Side-chain swaps in an antibody Fv directed at a Tnp1/En/Spm-like protein

The target was a transposase Tnp1/En/Spm-like domain-containing protein from Mesangiospermae, possibly a single domain of it.

Target sequence: MLISINLYLTMSFIFYFRSIKNSKKKCNLLDISGSGKIVAEGHWSSSDPNQLVHFVPLGPNAMRVWVDMPSIPDALLWRPTSELECIKDAVGTTIAWPSKKVVVL

Starting Fv: VH: EVQLVESGGGLVRPGRSLRLSCTVSGFTFSKSAMSWVRQAPGKGLEWISFISSKSLGYTKEYAASVKGRFTISRDDSKNIAYLQMNSLKTEDTAVYYCTRDTDTPRPGLSADENNVWGQGTTVTVSS VL: DIQMTQSPSSLSASVGDRVTITCRTSQDINDNLAWYQQKPGKAPKLLIFDADILLTGVPSRFSGSGSGTVFTLTISSLQPEDFAAYYCQQYRLLRYTFGQGTRLEIK

Binder residues are labelled VH or VL and numbered sequentially along each chain; unlabelled residues belong to the target. All structures and effects on binding were computed, and none was tested experimentally.

In the starting model, the target's loop residue F55 lay against VH A33, F50, L56 and D103, and its strand residue W66 against VH T104, VH P107 and VL F49. CDR-H3 hydrogen-bonded to the target's backbone, through VH D103 at H54 and F55 and through VH R106 at D89 and V91. VH K31 rested against S82 and E83. VL D31 and D50 formed salt bridges with R64, VL R92 formed one with D48, and VL N32 and R92 hydrogen-bonded to Q51. Each design was built from the current lead, initially this Fv, and compared with it.

Design 1. VH D103A, VH R106H and VL N30E together were expected to reduce affinity greatly. The variant could not be placed reliably on the target. Alanine lacks the carboxylate of VH D103, and histidine lacks the reach of VH R106, so both sets of backbone hydrogen bonds may have suffered. VL N30 had only grazed S45, S46 and Q51. The starting Fv was kept.

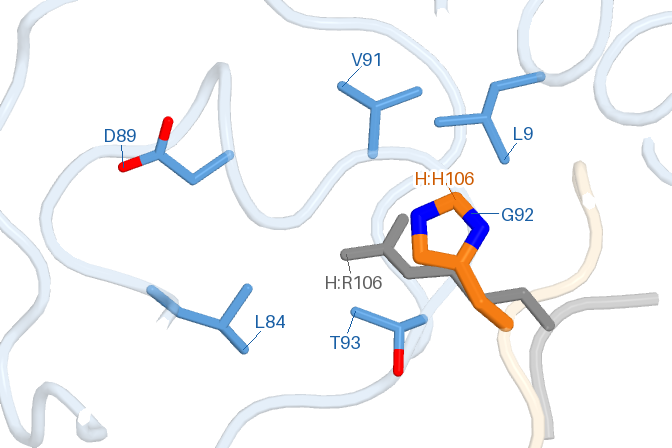
VH R106H laid onto the earlier pose near D89 and V91, with the old side chain gray, the new one orange and target residues blue. These views use one predicted model apiece and draw its polar contacts as dashes; the discussion ignores those that don't recur across predictions.

Design 2. With VH S53G, VL N30D and VL N32K, predicted affinity was much lower, and the swaps were dropped. No dependable binding mode emerged. Of the original residues, only VL N32 had made a definite contact, its hydrogen bond to Q51. A longer, charged lysine may have fitted poorly there, although the other swaps could have contributed.

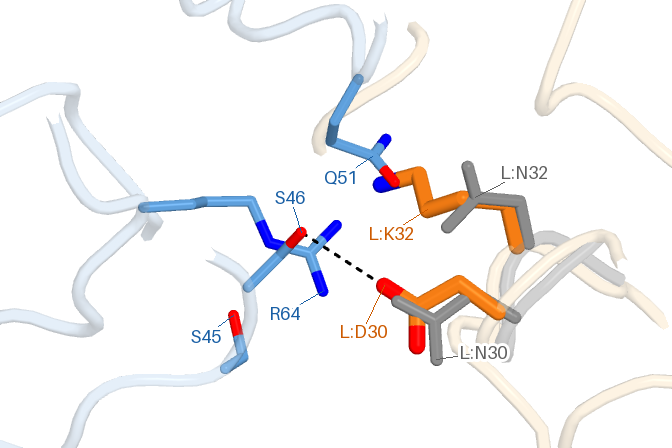
VL N32K and VL N30D with target S45, S46, Q51 and R64.

Design 3. The combination of VH S32E, S53I and D103V was expected to hurt badly and was discarded. Its placement was uncertain. VH S32 had only brushed E83, where a glutamate might meet charge repulsion, and VH S53 had no lasting contact. Valine could not reproduce the side-chain hydrogen bonding of VH D103.

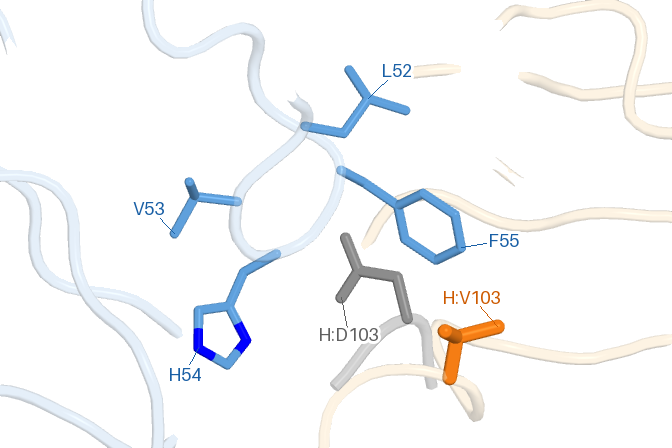
VH D103V beside target L52, V53, H54 and F55.

Design 4. VH P107I alone left predicted affinity about the same. Isoleucine kept this CDR-H3 position against W66 and added both packing and a backbone-to-backbone hydrogen bond with G92. Unlike proline, it has a backbone NH to donate. VL D50 and I53 also gained contacts with W66, but these additions brought no clear benefit, and the current lead stood.

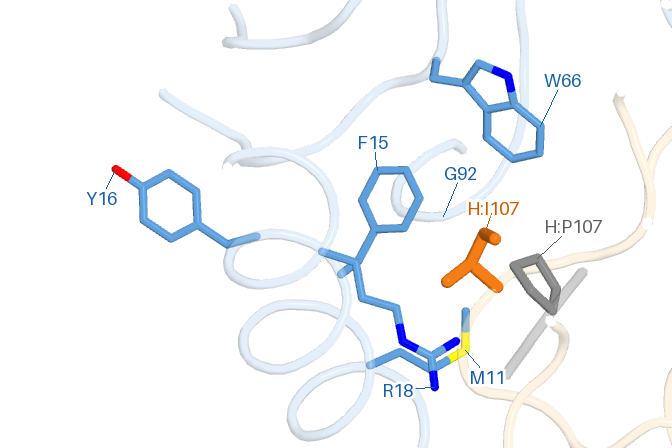
VH P107I with target Y16, R18, W66 and G92.

Design 5. Pairing VH D103R with VL N32Y gave much lower predicted affinity. The model settled on no trustworthy arrangement. Both swaps put bulky side chains where compact ones had formed hydrogen bonds, to the H54–F55 backbone and to Q51 respectively, so either could have been responsible. Neither was kept.

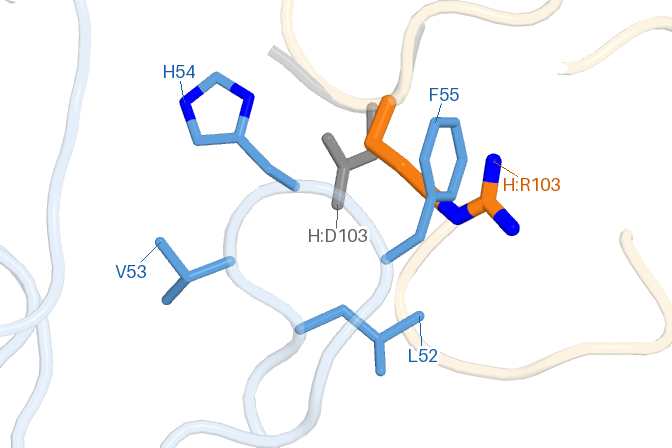
VH D103R laid onto the earlier pose beside target L52 to F55.

Design 6. The single swap VH A33G was expected to reduce affinity sharply and was rejected. The alanine methyl group in CDR-H1 had lain against F55, and without it the complex could not be modelled with confidence. Glycine may have left a gap beside the aromatic ring or made the binder's loop too flexible.

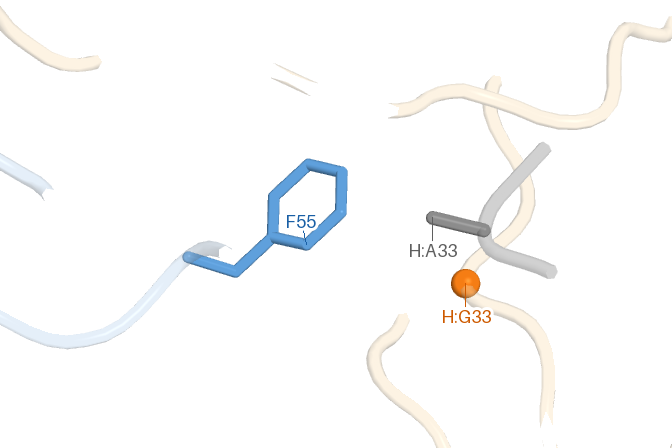
VH A33G next to target F55.

Design 7. VH S53H, D101L and P107I were together expected to enhance affinity, and this design became the current lead. VH I107 again contacted W66 and hydrogen-bonded to G92, and it also reached Y16. VH H53 came lightly into contact with S82, while VH L101, like the aspartate before it, only skimmed F55. Elsewhere, VH L56 gained V56, VH D103 gained L52 and V53, and VH T104 lost W66 and T94. Because VH P107I alone had been neutral, the gain probably required at least one of its companions. Removing a charge near the F55 ring was one plausible contribution.

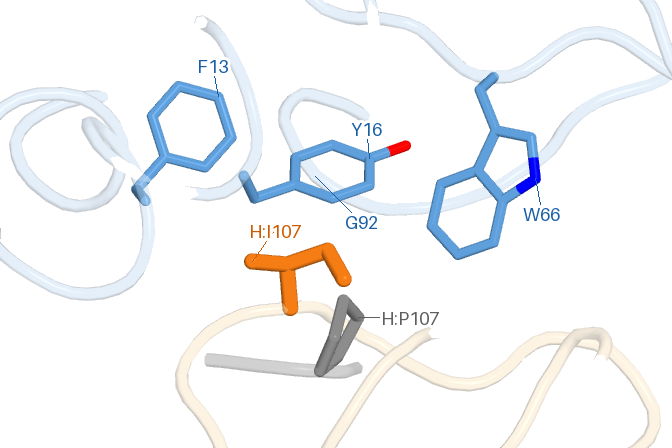
VH P107I with target F13, Y16, W66 and G92.

Design 8. Predicted affinity was higher with VH A111S and VL L93N, and both were carried forward. VH position 111 made no persistent contact before or after. In CDR-L3, VL L93 had rested against N50, whereas the asparagine only grazed L52. VL R92 took up the N50 contact, VL D52 formed a salt bridge with K21, and VH R106 met G92, although VH D103 lost its contacts with L52, V53 and R64. The benefit appeared indirect and could not be assigned to either swap.

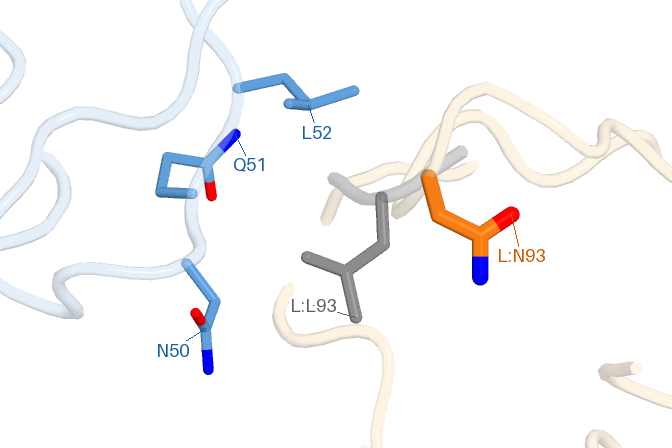
VL L93N beside target N50, Q51 and L52.

Design 9. VH H53N with VL D50L left predicted affinity essentially unchanged. The asparagine hydrogen-bonded to S82, where histidine had simply packed. In CDR-L2, leucine gave up the salt bridge with R64 for a nonpolar contact with W66, and VH L56 lost V56. Gains and losses may have cancelled, and the current lead was retained.

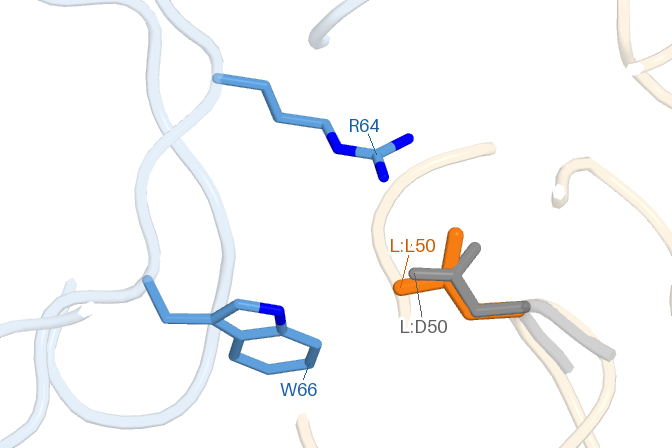
VL D50L with target R64 and W66.

Design 10. VL Y91R was expected to help, and it entered the current lead. Tyrosine and arginine alike made only marginal contact with L52, so direct contacts did not explain the gain. The differences lay in neighbouring CDR-H3. VH L101 now sat against F55, and VH T104 exchanged V53 and H54 for packing with W66 and a hydrogen bond to R64, while VH D103 lost its bond to the F55 backbone. The arginine may have acted by reseating that loop.

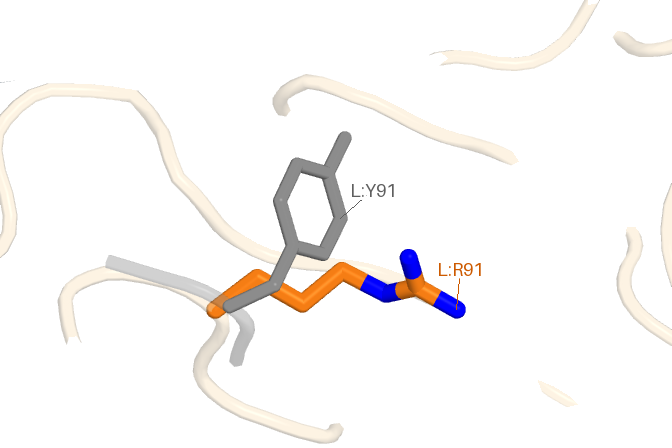
VL Y91R, with no target residue close enough to be drawn.

Design 11. For VH K31L plus D103P, predicted affinity was lower, and the pair was set aside. Packing survived at both positions, against S82 and E83 and against H54 and F55 respectively. However, VH position 31 lost its backbone hydrogen bond to S82, VH position 103 its bond to the H54 backbone, and VH T104 its bond to R64. Nonpolar contact apparently did not replace these polar links.

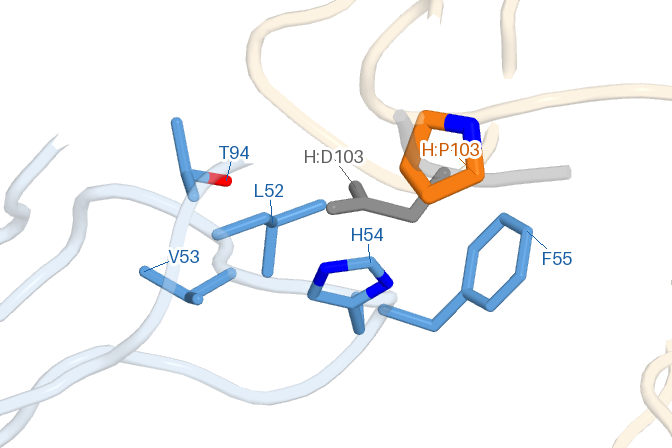
VH D103P with target L52 to F55 and T94.

Design 12. The CDR-H3 swaps VH L101V, P105V and G108S were expected neither to help nor to hurt, and they were not adopted. VH V101 preserved the F55 contact. VH V105 packed against W66 and formed a backbone hydrogen bond with T93, both of which the proline had only approached. VH position 108 stayed peripheral. The loss of contacts between VH T104 and R64 and between VH L56 and V56 may have offset the gains.

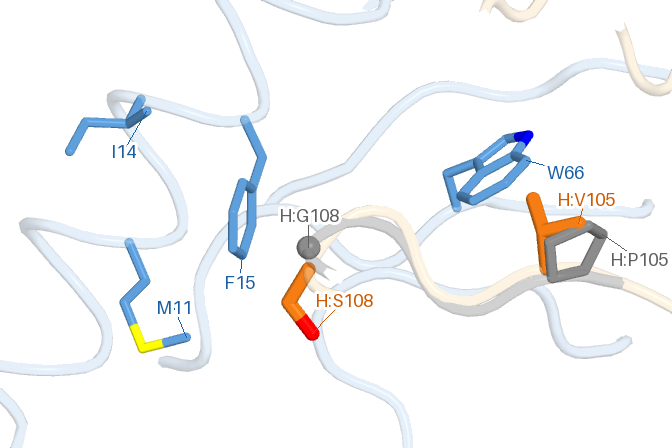
VH P105V and VH G108S with target M11, I14, F15 and W66.

Design 13. Predicted affinity held roughly steady with VH R106F and VL D31E, so the current lead stayed. Phenylalanine abandoned the arginine's hydrogen bonds to the D89 and V91 backbone and lay against T93 rather than G92. VL D31, by then only brushing Q51, gave way to a glutamate with no stable contact. The arginine's bonds thus seemed dispensable here, perhaps because ring packing compensated.

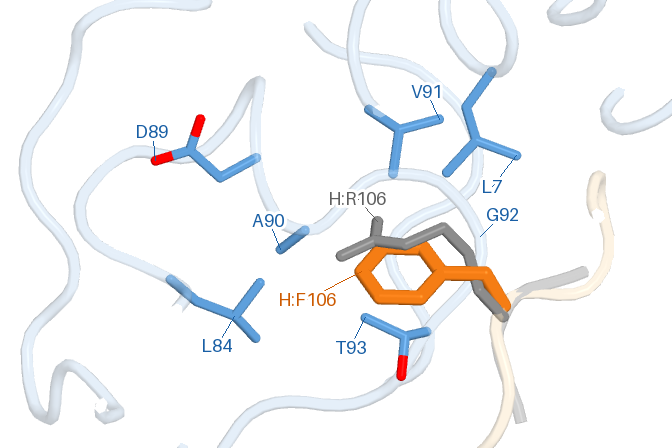
VH R106F near target D89, V91, G92 and T93.

Design 14. VH H53D and VL Y96K were expected to have little net effect on affinity and were not retained. The aspartate hydrogen-bonded to S82, as asparagine had in design 9, again without an overall gain. The lysine, like the tyrosine, stayed at the fringe of F55. VH I107 lost contact with I14, and VL L94 with L52.

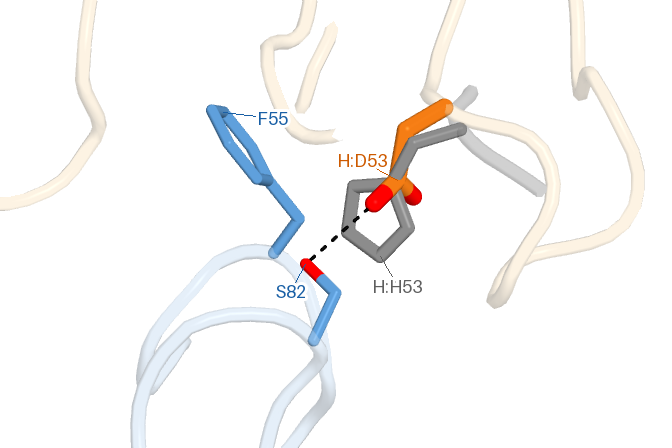
VH H53D with target F55 and S82.

Design 15. VL D31R, L94D and Y96F were jointly expected to reduce affinity and were rejected. VL R31 found no steady partner. VL L94 had packed against L52 and F55, which the aspartate scarcely reached, and a carboxylate probably suited that hydrophobic patch poorly. VL F96 gained contact with F55, but VH L56 lost it, and the VH T104 bond to R64 disappeared.

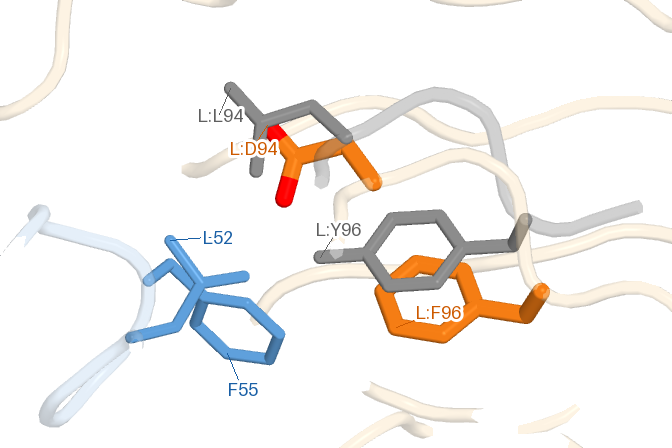
VL L94D and VL Y96F beside target L52 and F55.

Design 16. With VL N30F, predicted affinity was about the same, and the current lead was unchanged. Both side chains merely skirted D48, suggesting that this CDR-L1 position was too peripheral for a ring to add useful packing. Elsewhere, VL D52 gained a salt bridge with K21, while VH I107 lost I14.

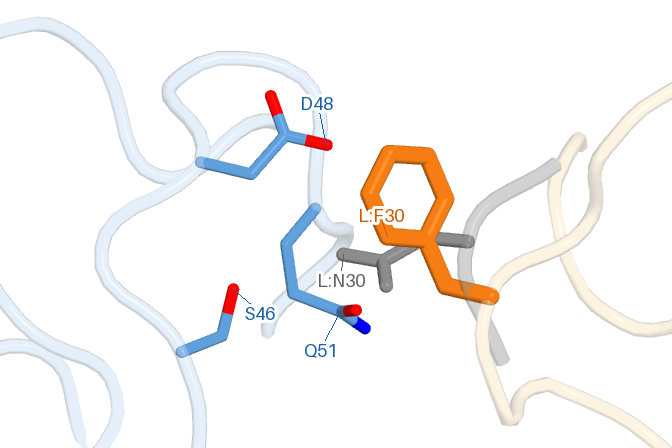
VL N30F near target S46, D48 and Q51.

Design 17. VH R106Y combined with VL Y96I was expected to hurt severely and was discarded. The tyrosine kept a hydrogen bond to the D89 backbone and contacted I3 and T93, but lost V91 and G92. The isoleucine lost the light contact VL Y96 had made with F55. VH L56 and L101 both left F55, and VH T104 released R64. Since phenylalanine had been tolerated at VH position 106, disruption around F55 was a plausible cause, although neither swap was tested alone.

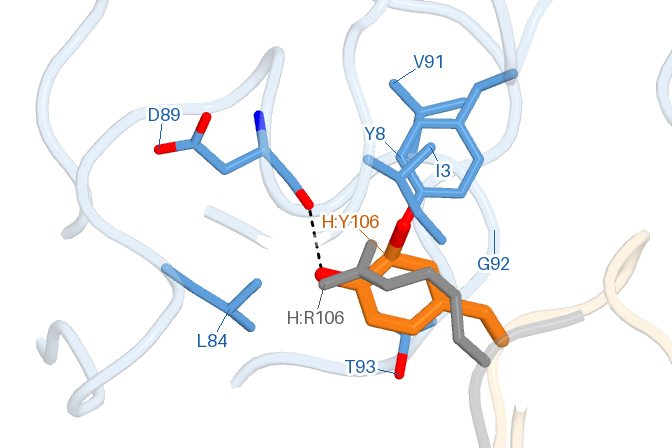
VH R106Y with target I3, D89, V91, G92 and T93.

The best design overall was design 10, which carried VH S53H, D101L, P107I and A111S and VL Y91R and L93N. Its interface was modelled with confidence, and its predicted affinity was much higher than that of the starting Fv.

Final Fv: VH: EVQLVESGGGLVRPGRSLRLSCTVSGFTFSKSAMSWVRQAPGKGLEWISFISHKSLGYTKEYAASVKGRFTISRDDSKNIAYLQMNSLKTEDTAVYYCTRLTDTPRIGLSSDENNVWGQGTTVTVSS VL: DIQMTQSPSSLSASVGDRVTITCRTSQDINDNLAWYQQKPGKAPKLLIFDADILLTGVPSRFSGSGSGTVFTLTISSLQPEDFAAYYCQQRRNLRYTFGQGTRLEIK

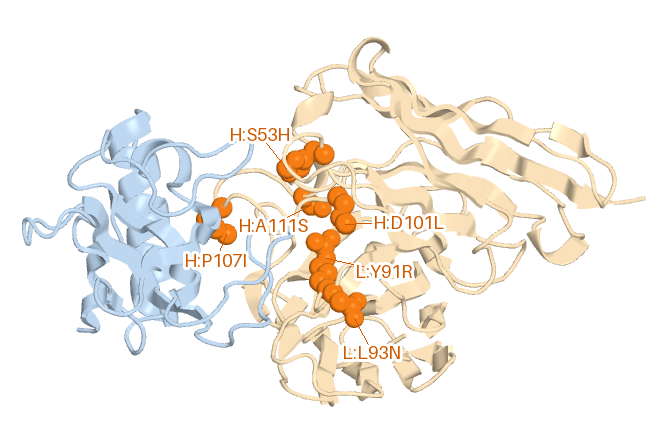
The final complex, with the target pale blue, the binder pale orange and side chains that differ from the start as orange spheres.

The predictions favored a close hydrophobic enclosure of F55, built from the small VH A33, the aromatic VH F50 and aliphatic side chains at VH 56, VH 101 and VL 94. They also favored compact hydrogen-bonding residues at VH 103 for the H54 backbone and VL 32 for Q51. Every design replacing either had lower predicted affinity, though always alongside other swaps. The preferred model covered W66 with VH T104, VH I107 and VL I53, bonded the VH I107 backbone to G92, and paired VH T104 with R64, VH K31 with S82 and VL R92 with D48. Arginine was favored at VL 91 despite making little direct contact.

The salt bridge from VL D50 and the hydrogen bonds from VH R106 appeared replaceable, and neither a ring at VL 30 nor a hydrogen bond from VH 53 brought a predicted gain. The clearest swap to avoid was glycine at VH 33. More tentatively, the predictions argued against a charge at VL 94 and against combinations that traded away the hydrogen bonds at VH 103 or pulled VH L56 off F55.